# Minibinder design against an Arcicella DUF3846 protein

The target was a DUF3846 domain-containing protein from Arcicella, possibly a single domain of it, and the binder was a 79-residue minibinder. All structures and outcomes here were predicted by computation, and none was measured.

Target sequence: MAKKIKALFIDVVKQTVTPIEIKNKFSEYYPLLECQIIEPIYLENSDVIYIDEEGLLCEQEGYFRLKGYPQVYAGHGLVIGTELNKQNEKDDGNCLSTLQDILNLIIFLRPNEVSGDDIEPFFEFIPYN

Starting binder: MTKPARRLKEEIERALKRFDALEPGMELLVMVGGPLLAAAVKILRSDPRYNVTVLPPDESGDPNVRTIQVRRADDEEAQ

This is the structural model for those sequences.
């Protein structure tokens, strides 16, 4: 049974972060993130930020970066916590991050502020036998 | 194609050019953020010269970085 949890909504159009309450199920997340498939960004405090998994493949109205993370992210974000249920399985829960934590972490970008330099793939050439 | 996707393709093609010049027995690891994984795999698998394997996430590493293993198909057939 889905329950309401406390989350933080990252709005890249308004460039705001706001507290919200939302049911902890993906059917509630998709309309908010305006996407059909989501991907987590894992934070050090066990929170995740759900984003549009395919956001970088389309033109977007807004973007953001996270300080200490190597690449830009496209579209809105949803900061969600992680908890264990009674079956000791991971479930979405109340976020641990405060509004100020996210505001200190985030850098909003307009489309004209994003360049190819915001993409940082890494390559290694290694012997394998 | 968006600017991020175009840049990703350019960087991968540059890396593959370096890779093709290396001796047999070398592999290329391509490391990208999760949102770029599908795009990187598509680019790499469009070229049949390469065997492309998405590695499982490493619990001891950065969970936000995904790794794709690339080996030259000719090198593996010779083994």
């Amino acid at each position: 049974m889905a329950k309401k949890i406390k989350a933080l909504f990252i709005d890249v159009v308004k460039q705001t972060v706001t507290p919200i309450e939302i049911k902890n199920k993906f059917s509630e997340y998709y309309p908010l993130l305006e996407c059909q498939i989501i991907e987590p960004i894992y934070l050090e405090n066990s929170d995740v930020i759900y984003i549009d998994e395919e956001g970088l493949l389309c033109e977007q109205e807004g973007y953001f970066r996270l300080k200490g993370y190597p690449q830009v992210y496209a579209g809105h974000g949803l900061v969600i916590g992680t908890e264990l249920n009674k079956q000791n399985e991971k479930d979405d829960g109340n976020c641990l991050s405060t509004l100020q934590d996210i505001l200190n972490l985030i850098i909003f970008l307009r489309p004209n502020e994003v360049s190819g330099d915001d993409i940082e793939p890494f390559f290694e050439f290694i012997p394998y036998n | 194609m968006t600017k991020p996707a175009r840049r990703l393709k350019e960087e991968i093609e540059r890396a593959l050019k370096r890779f093709d010049a290396l001796e047999p027995g070398m592999e290329l690891l391509v490391m990208v953020g999760g949102p770029l994984l599908a795009a990187a795999v598509k680019i790499l698998r469009s070229d049949p010269r390469y065997n492309v394997t998405v590695l499982p996430p490493d619990e001891s590493g950065d969970p936000n970085v995904r790794t794709i293993q690339v080996r030259r198909a000719d090198d593996e057939e010779a083994q």

The site centred on the target strand from Phe122 to Pro127. The binder's first strand paired with it through backbone hydrogen bonds, while its first helix lay over target Pro121, Phe123 and Phe125. The binder's N-terminus and second helix met a neighbouring surface around target Leu56, Tyr73 and Ile119, and a binder loop reached target Tyr42.

Each trial changed the binder and was compared with the parent, the best design up to that point.

## Trial 1: L8F and L29Y

Where L8F and L29Y were made, predicted affinity fell sharply. In the first helix, Phe8 kept leucine's contact with target Pro121 and added Ile119. On the pairing strand, Tyr29 still bonded to the backbone of target Glu124 and lay against Ile126. Elsewhere, binder Arg7 lost its salt bridge to target Asp117, and binder Pro63 and Asn64 stopped packing against target Tyr42. The bulkier rings may have disturbed the fit, though neither was tested alone.

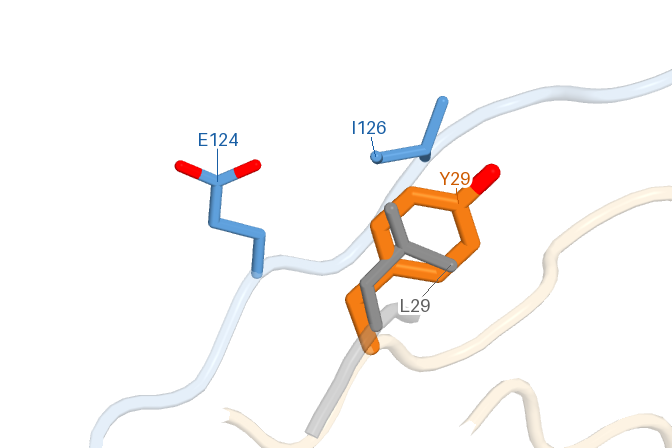
L29Y beside target Glu124 and Ile126, with the old side chain gray, the new one orange and target residues blue. In every panel, a dashed line is a polar contact in that particular model; the description keeps to bonds found in a majority of the models.

## Trial 2: R7N

R7N lowered predicted affinity. Arg7, in the first helix, had touched target Gly116 and Ile119, hydrogen-bonded to the Gly116 backbone and formed a salt bridge with Asp117. Asn7 made no lasting contact, probably because it was too short and lacked the charge. The binder also shifted, separating its Thr2 from target Leu56 and Cys58, and its Pro35 from target Tyr73.

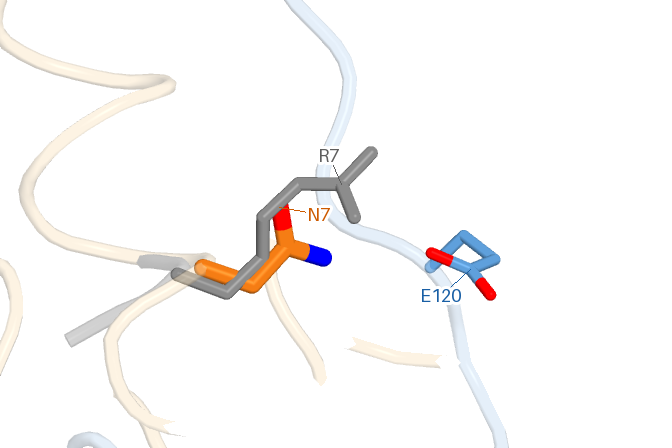
R7N near target Glu120, with the old binder overlaid on the new pose.

## Trial 3: N64W

The N64W change compromised predicted affinity. Binder Asn64 had rested against target Tyr42 and hydrogen-bonded to its backbone. Trp64 found no stable partner, and neighbouring Pro63 also let go of Tyr42. A small polar side chain apparently suited this loop better than a large ring.

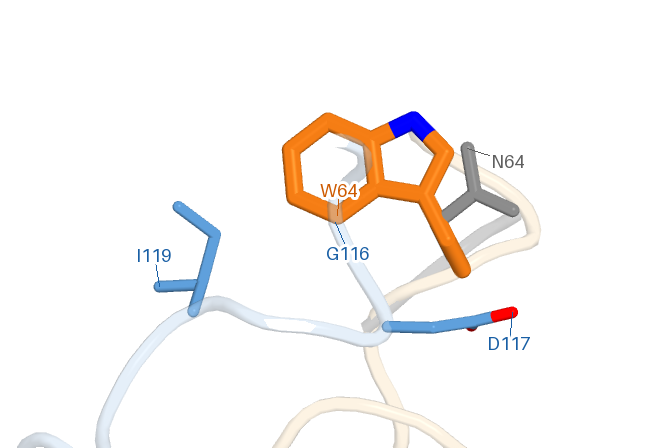
N64W with target Gly116, Asp117 and Ile119, the old binder overlaid on the new pose.

## Trial 4: E11D and V32T

Following E11D and V32T, the binder was predicted to bind more weakly. Asp11, in the first helix, retained glutamate's contacts with target Pro121 and Phe123. On the strand, Val32 had packed against Pro121, but Thr32 only grazed it. Both changes removed nonpolar surface near that proline, and either could have been responsible.

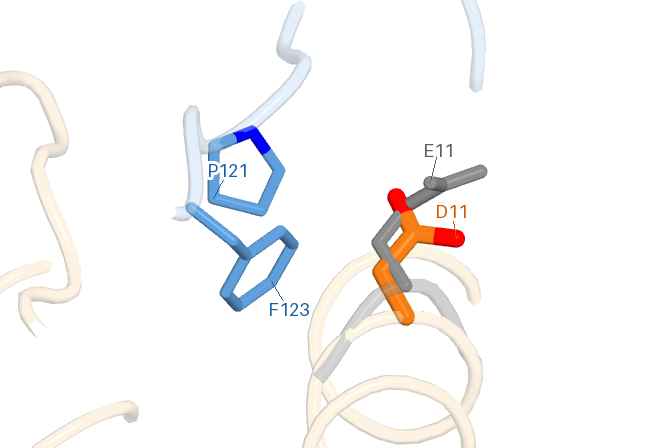
E11D beside target Pro121 and Phe123.

## Trial 5: A5V

Carrying A5V, the modelled complex appeared more stable than the parent. Ala5, early in the first helix, had scarcely reached target Leu57, whereas Val5 packed against it. The two extra methyl groups likely closed a small hydrophobic gap. This design became the parent.

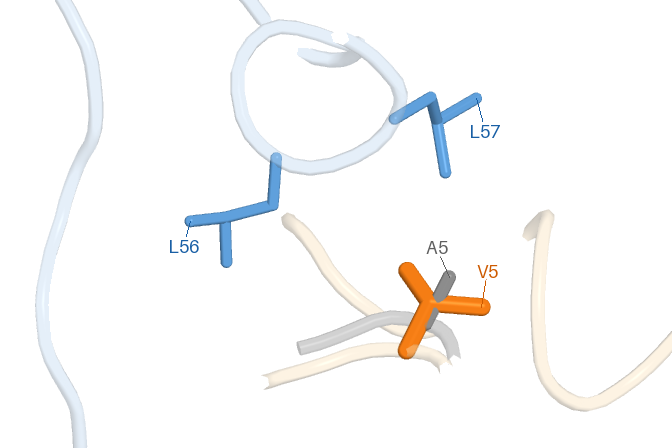
A5V beside target Leu56 and Leu57.

## Trial 6: L29I

L29I was a non-event for predicted binding. Like leucine, Ile29 held the backbone bond to target Glu124 and the contact with Ile126. The two side chains, alike in size and hydrophobicity, seemed interchangeable here. The parent kept Leu29.

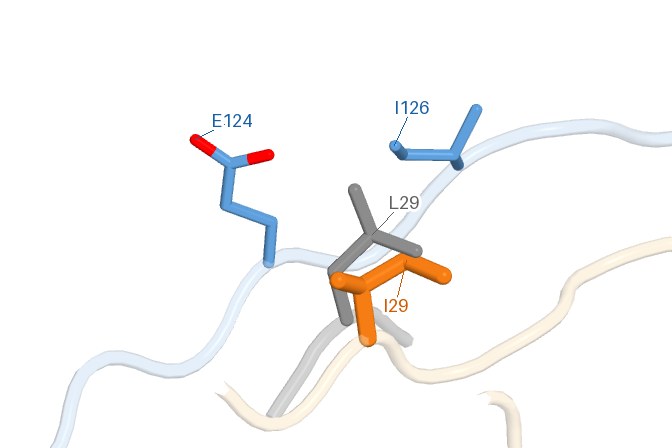
L29I beside target Glu124 and Ile126.

## Trial 7: L8F and G25I

Where L8F and G25I were made, computed affinity dropped steeply. Phe8 again touched target Ile119 as well as Pro121, and Ile25, in the loop before the strand, kept glycine's backbone bond to target Tyr128. Binder Pro4 gained contact with target Ile119 while Arg7 lost it, and binder Pro35 left target Gln71. Phe8 had now appeared in two large losses, which suggested crowding, but the loop may also have needed glycine's flexibility.

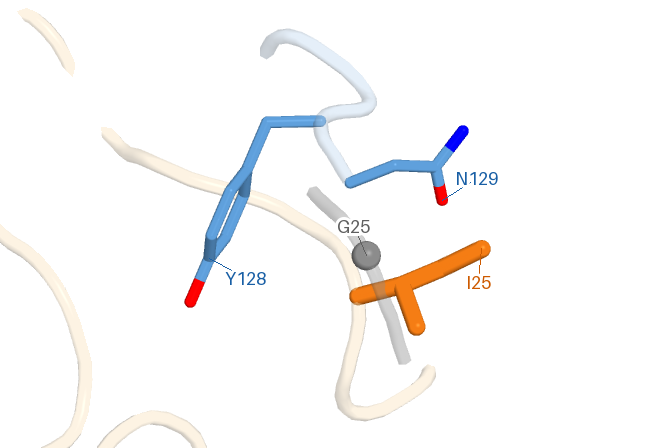
G25I beside target Tyr128 and Asn129.

## Trial 8: M26W and L28K

M26W and L28K together lowered predicted affinity greatly. Both strand positions kept their target partners: Phe125, Ile126 and Pro127 for residue 26, and Phe123 and Phe125 for residue 28. The contacts therefore did not explain the loss. Plausibly, lysine's charge was costly beside two phenylalanines, or tryptophan fitted less well than flexible methionine.

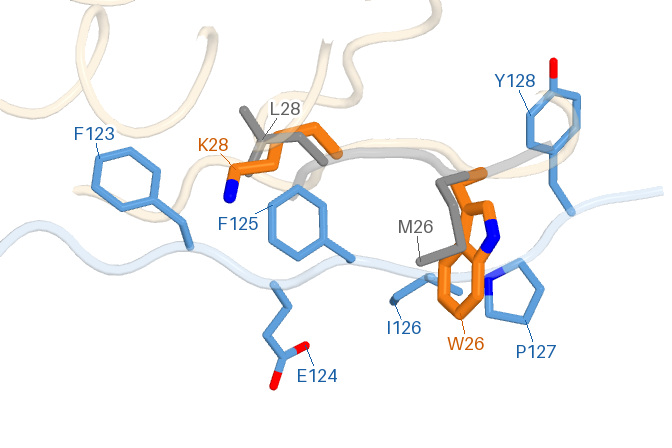
M26W and L28K along the target stretch from Phe123 to Tyr128.

## Trial 9: T2A and P63I

The T2A and P63I changes severely compromised predicted affinity. Near the binder's N-terminus, Thr2 had hydrogen-bonded to the backbone of target Leu56 and packed against Cys58 and Glu59. Ala2, lacking the hydroxyl, only brushed these residues and Tyr63. Binder Ile63 still touched target Tyr42, as proline had. The lost threonine contacts were the visible cost, but removing proline may also have loosened its loop.

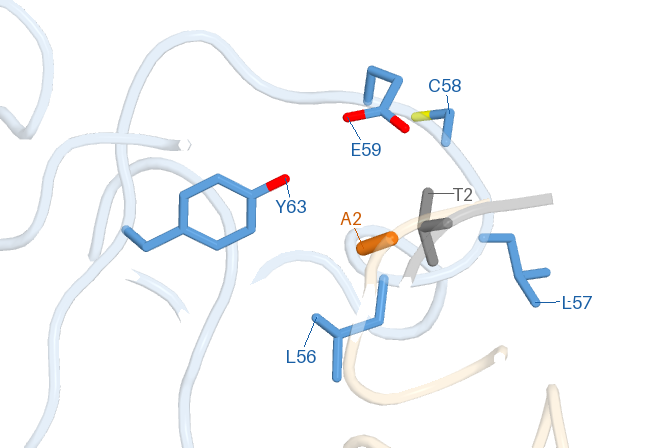
T2A near target Leu56, Leu57, Cys58, Glu59 and Tyr63.

## Trial 10: K3M and E27R

Following K3M and E27R, binding was predicted to be weaker. Met3, at the start of the first helix, touched target Ser115 as lysine had. On the strand, Arg27 kept glutamate's backbone bond to target Ile126 and its packing against Ile126 and Tyr128. Both changes altered charge, but the contacts offered no explanation.

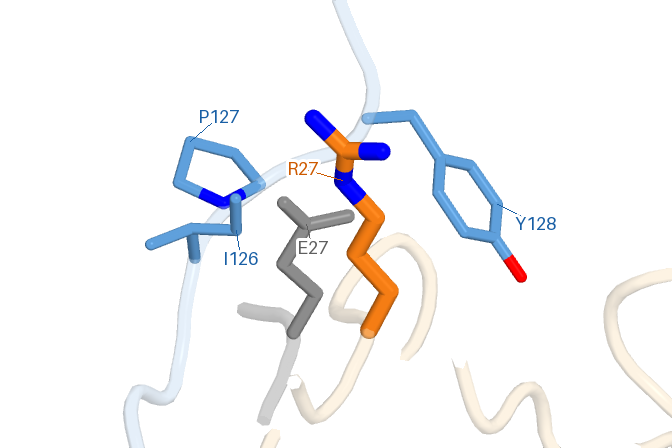
E27R beside target Ile126, Pro127 and Tyr128.

## Trial 11: L36M

Carrying L36M, the modelled complex appeared about as stable as the parent. In the second helix, Met36 kept leucine's contacts with target Leu56 and Ile119 but dropped Gln71, while binder Leu8 gained target Ile119. One hydrophobic side chain seemed to stand in for the other, and the change was not kept.

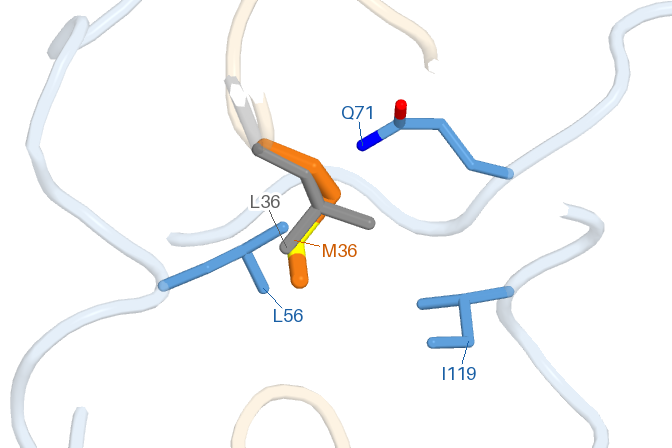
L36M among target Leu56, Gln71 and Ile119.

## Trial 12: P4Q and G25F

P4Q with G25F was a loss for predicted binding. In the first helix, Pro4 had touched target Val114, whereas Gln4 lay against Leu56 and Ile119. Phe25 kept the backbone bond to target Tyr128 and added packing against it, and binder Glu76 gained a hydrogen bond to the same tyrosine. These additions may have been outweighed by placing a polar amide against hydrophobic residues, or by giving up the backbone shapes that proline and glycine favor.

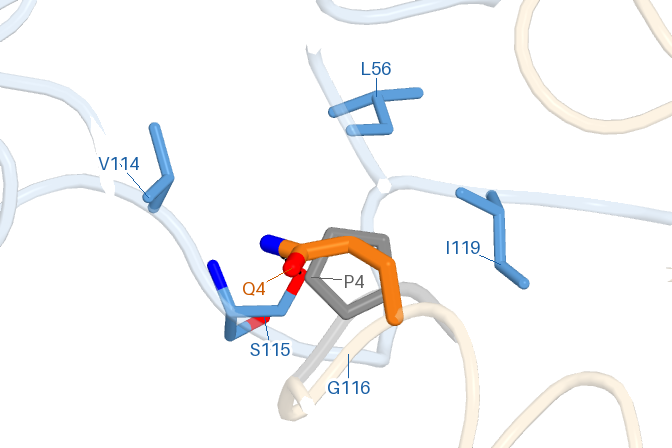
P4Q near target Leu56, Val114, Ser115, Gly116 and Ile119.

## Trial 13: G33E and A38L

Where G33E and A38L were made, predicted affinity climbed. Gly33, at the end of the strand, had offered only a backbone hydrogen bond to target Gln71. Glu33 instead packed against target Pro70, Gln71 and Tyr73 and hydrogen-bonded to Tyr73. In the second helix, Leu38 just reached target Glu53 and Glu54, where alanine had made no lasting contact. Binder Pro35 lost its contact with target Gln71.

Glutamate's reach and polar tip made it the likelier contributor, though it was not tested alone. Both changes passed into the new parent.

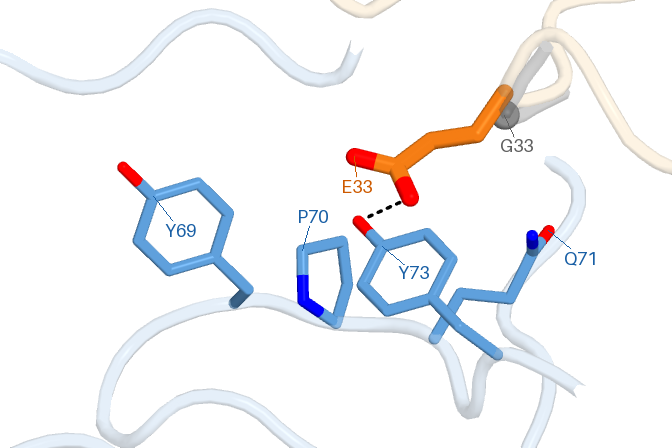
G33E beside target Tyr69, Pro70, Gln71 and Tyr73.

## Trial 14: K3P and L36S

K3P and L36S left predicted affinity about unchanged. Pro3 kept lysine's contact with target Ser115. Ser36 traded leucine's packing against target Leu56, Gln71 and Ile119 for a hydrogen bond to Gln71. Binder Pro4 gained target Val72 and Ile119, binder Val5 moved from target Leu57 to Leu56, and binder Thr2 lost its hold on target Leu56 and Cys58. Gains and losses may have cancelled, and neither change was kept.

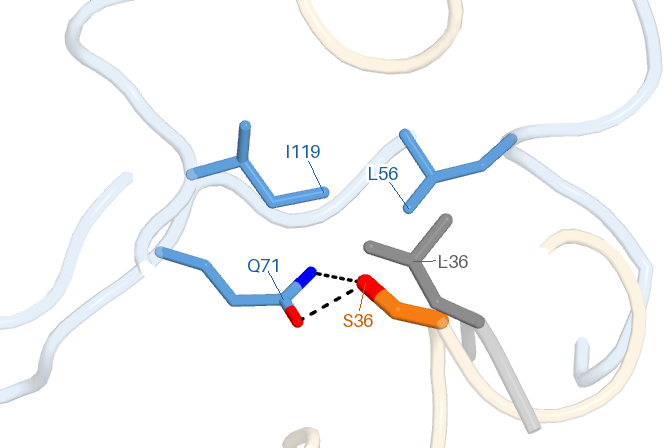
L36S among target Leu56, Gln71 and Ile119.

## Trial 15: K3P and G34S

The K3P and G34S changes boosted predicted affinity. Pro3 touched target Val114 as well as Ser115. At the start of the second helix, Gly34 had only skimmed target Glu39, but Ser34 hydrogen-bonded to it, a natural pairing of hydroxyl and carboxylate. Binder Arg7 lost its salt bridge to target Asp117 while gaining a bond to the Ile119 backbone, and binder Val32 left target Pro121.

As in trial 14, binder Pro4 reached target Val72 and Val5 moved from target Leu57 to Leu56, suggesting that Pro3 reseated the helix tip. Neither change could be credited alone, and both entered the new parent.

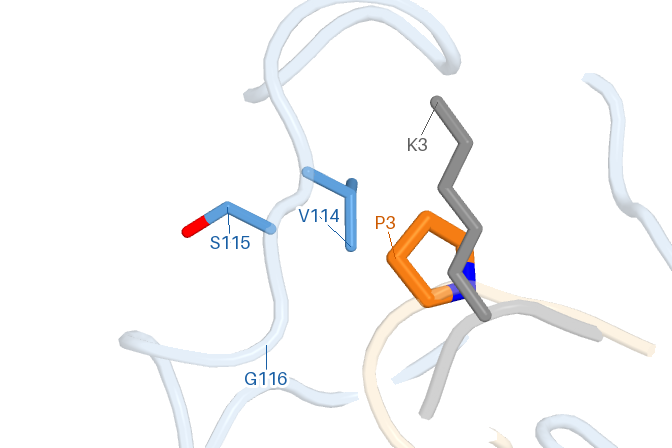
K3P beside target Val114, Ser115 and Gly116.

## Trial 16: L28W and L29Q

Following L28W and L29Q, the binder was predicted to bind far more weakly. On the strand, Trp28 still touched target Phe123 and Phe125, and Gln29 kept the backbone bond to target Glu124 and the contact with Ile126. However, binder Ile12 lost target Phe123, Pro4 lost target Val72, and Arg7 lost its bond to the target Ile119 backbone. Tryptophan may have pushed the first helix aside, or glutamine may have been too polar beside Ile126.

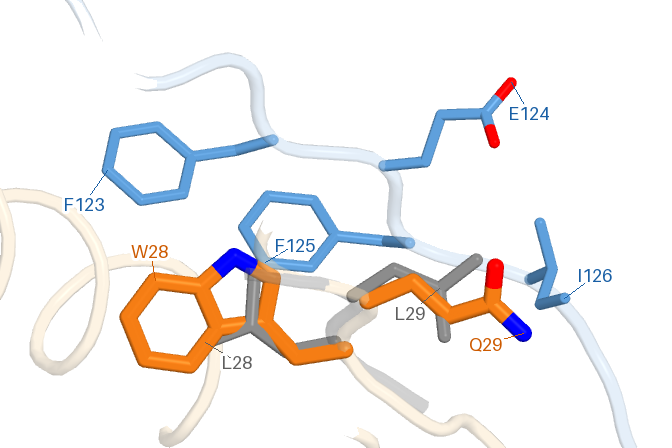
L28W and L29Q along target Phe123, Glu124, Phe125 and Ile126.

## The resulting design

The best design came from trial 15 and carried K3P, A5V, G33E, G34S and A38L. It was predicted to bind far better than the starting binder, and its interface was modelled with confidence.

Final binder: MTPPVRRLKEEIERALKRFDALEPGMELLVMVESPLLLAAVKILRSDPRYNVTVLPPDESGDPNVRTIQVRRADDEEAQ

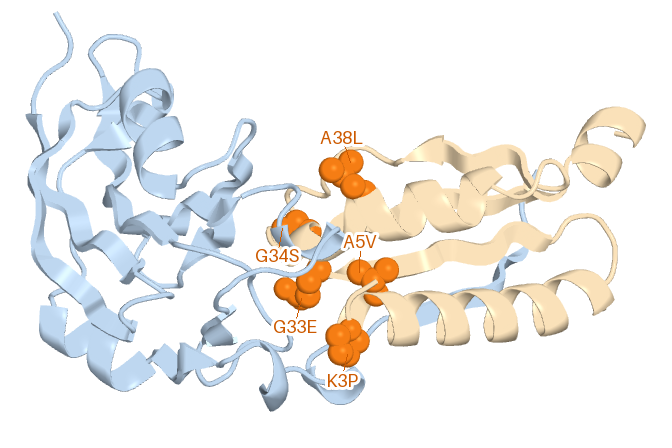
The whole final complex, with the target pale blue, the binder pale orange and side chains that differ from the start as orange spheres.

## What this target wants

The predictions favored an intact strand pairing, with binder residues 25, 27, 29 and 31 bonded to the backbones of target Tyr128, Ile126, Glu124 and Phe122. Around it they favored hydrophobic cover for target Pro121, Phe123 and Phe125, supplied by binder Leu8, Ile12, Ala15, Phe19, Met26, Leu28 and Val30. Leucine or isoleucine served at binder position 29. Large aromatics at 8, 25, 26, 28 or 29, lysine at 28 and glutamine at 29 all accompanied predicted losses, although always alongside a second change.

The predicted gains came at the edges. At the binder's N-terminal end, the models favored compact, nonpolar Pro3, Pro4 and Val5, with Thr2 and the long Arg7 bonding to the target backbone. Around the second helix, they favored Glu33 against target Pro70 and Gln71, Ser34 bonded to target Glu39, and Leu38 against target Glu53, while position 36 tolerated methionine. Finally, they favored keeping binder Asn64 on target Tyr42, and avoiding changes such as R7N and N64W that gave up bonds to the target backbone.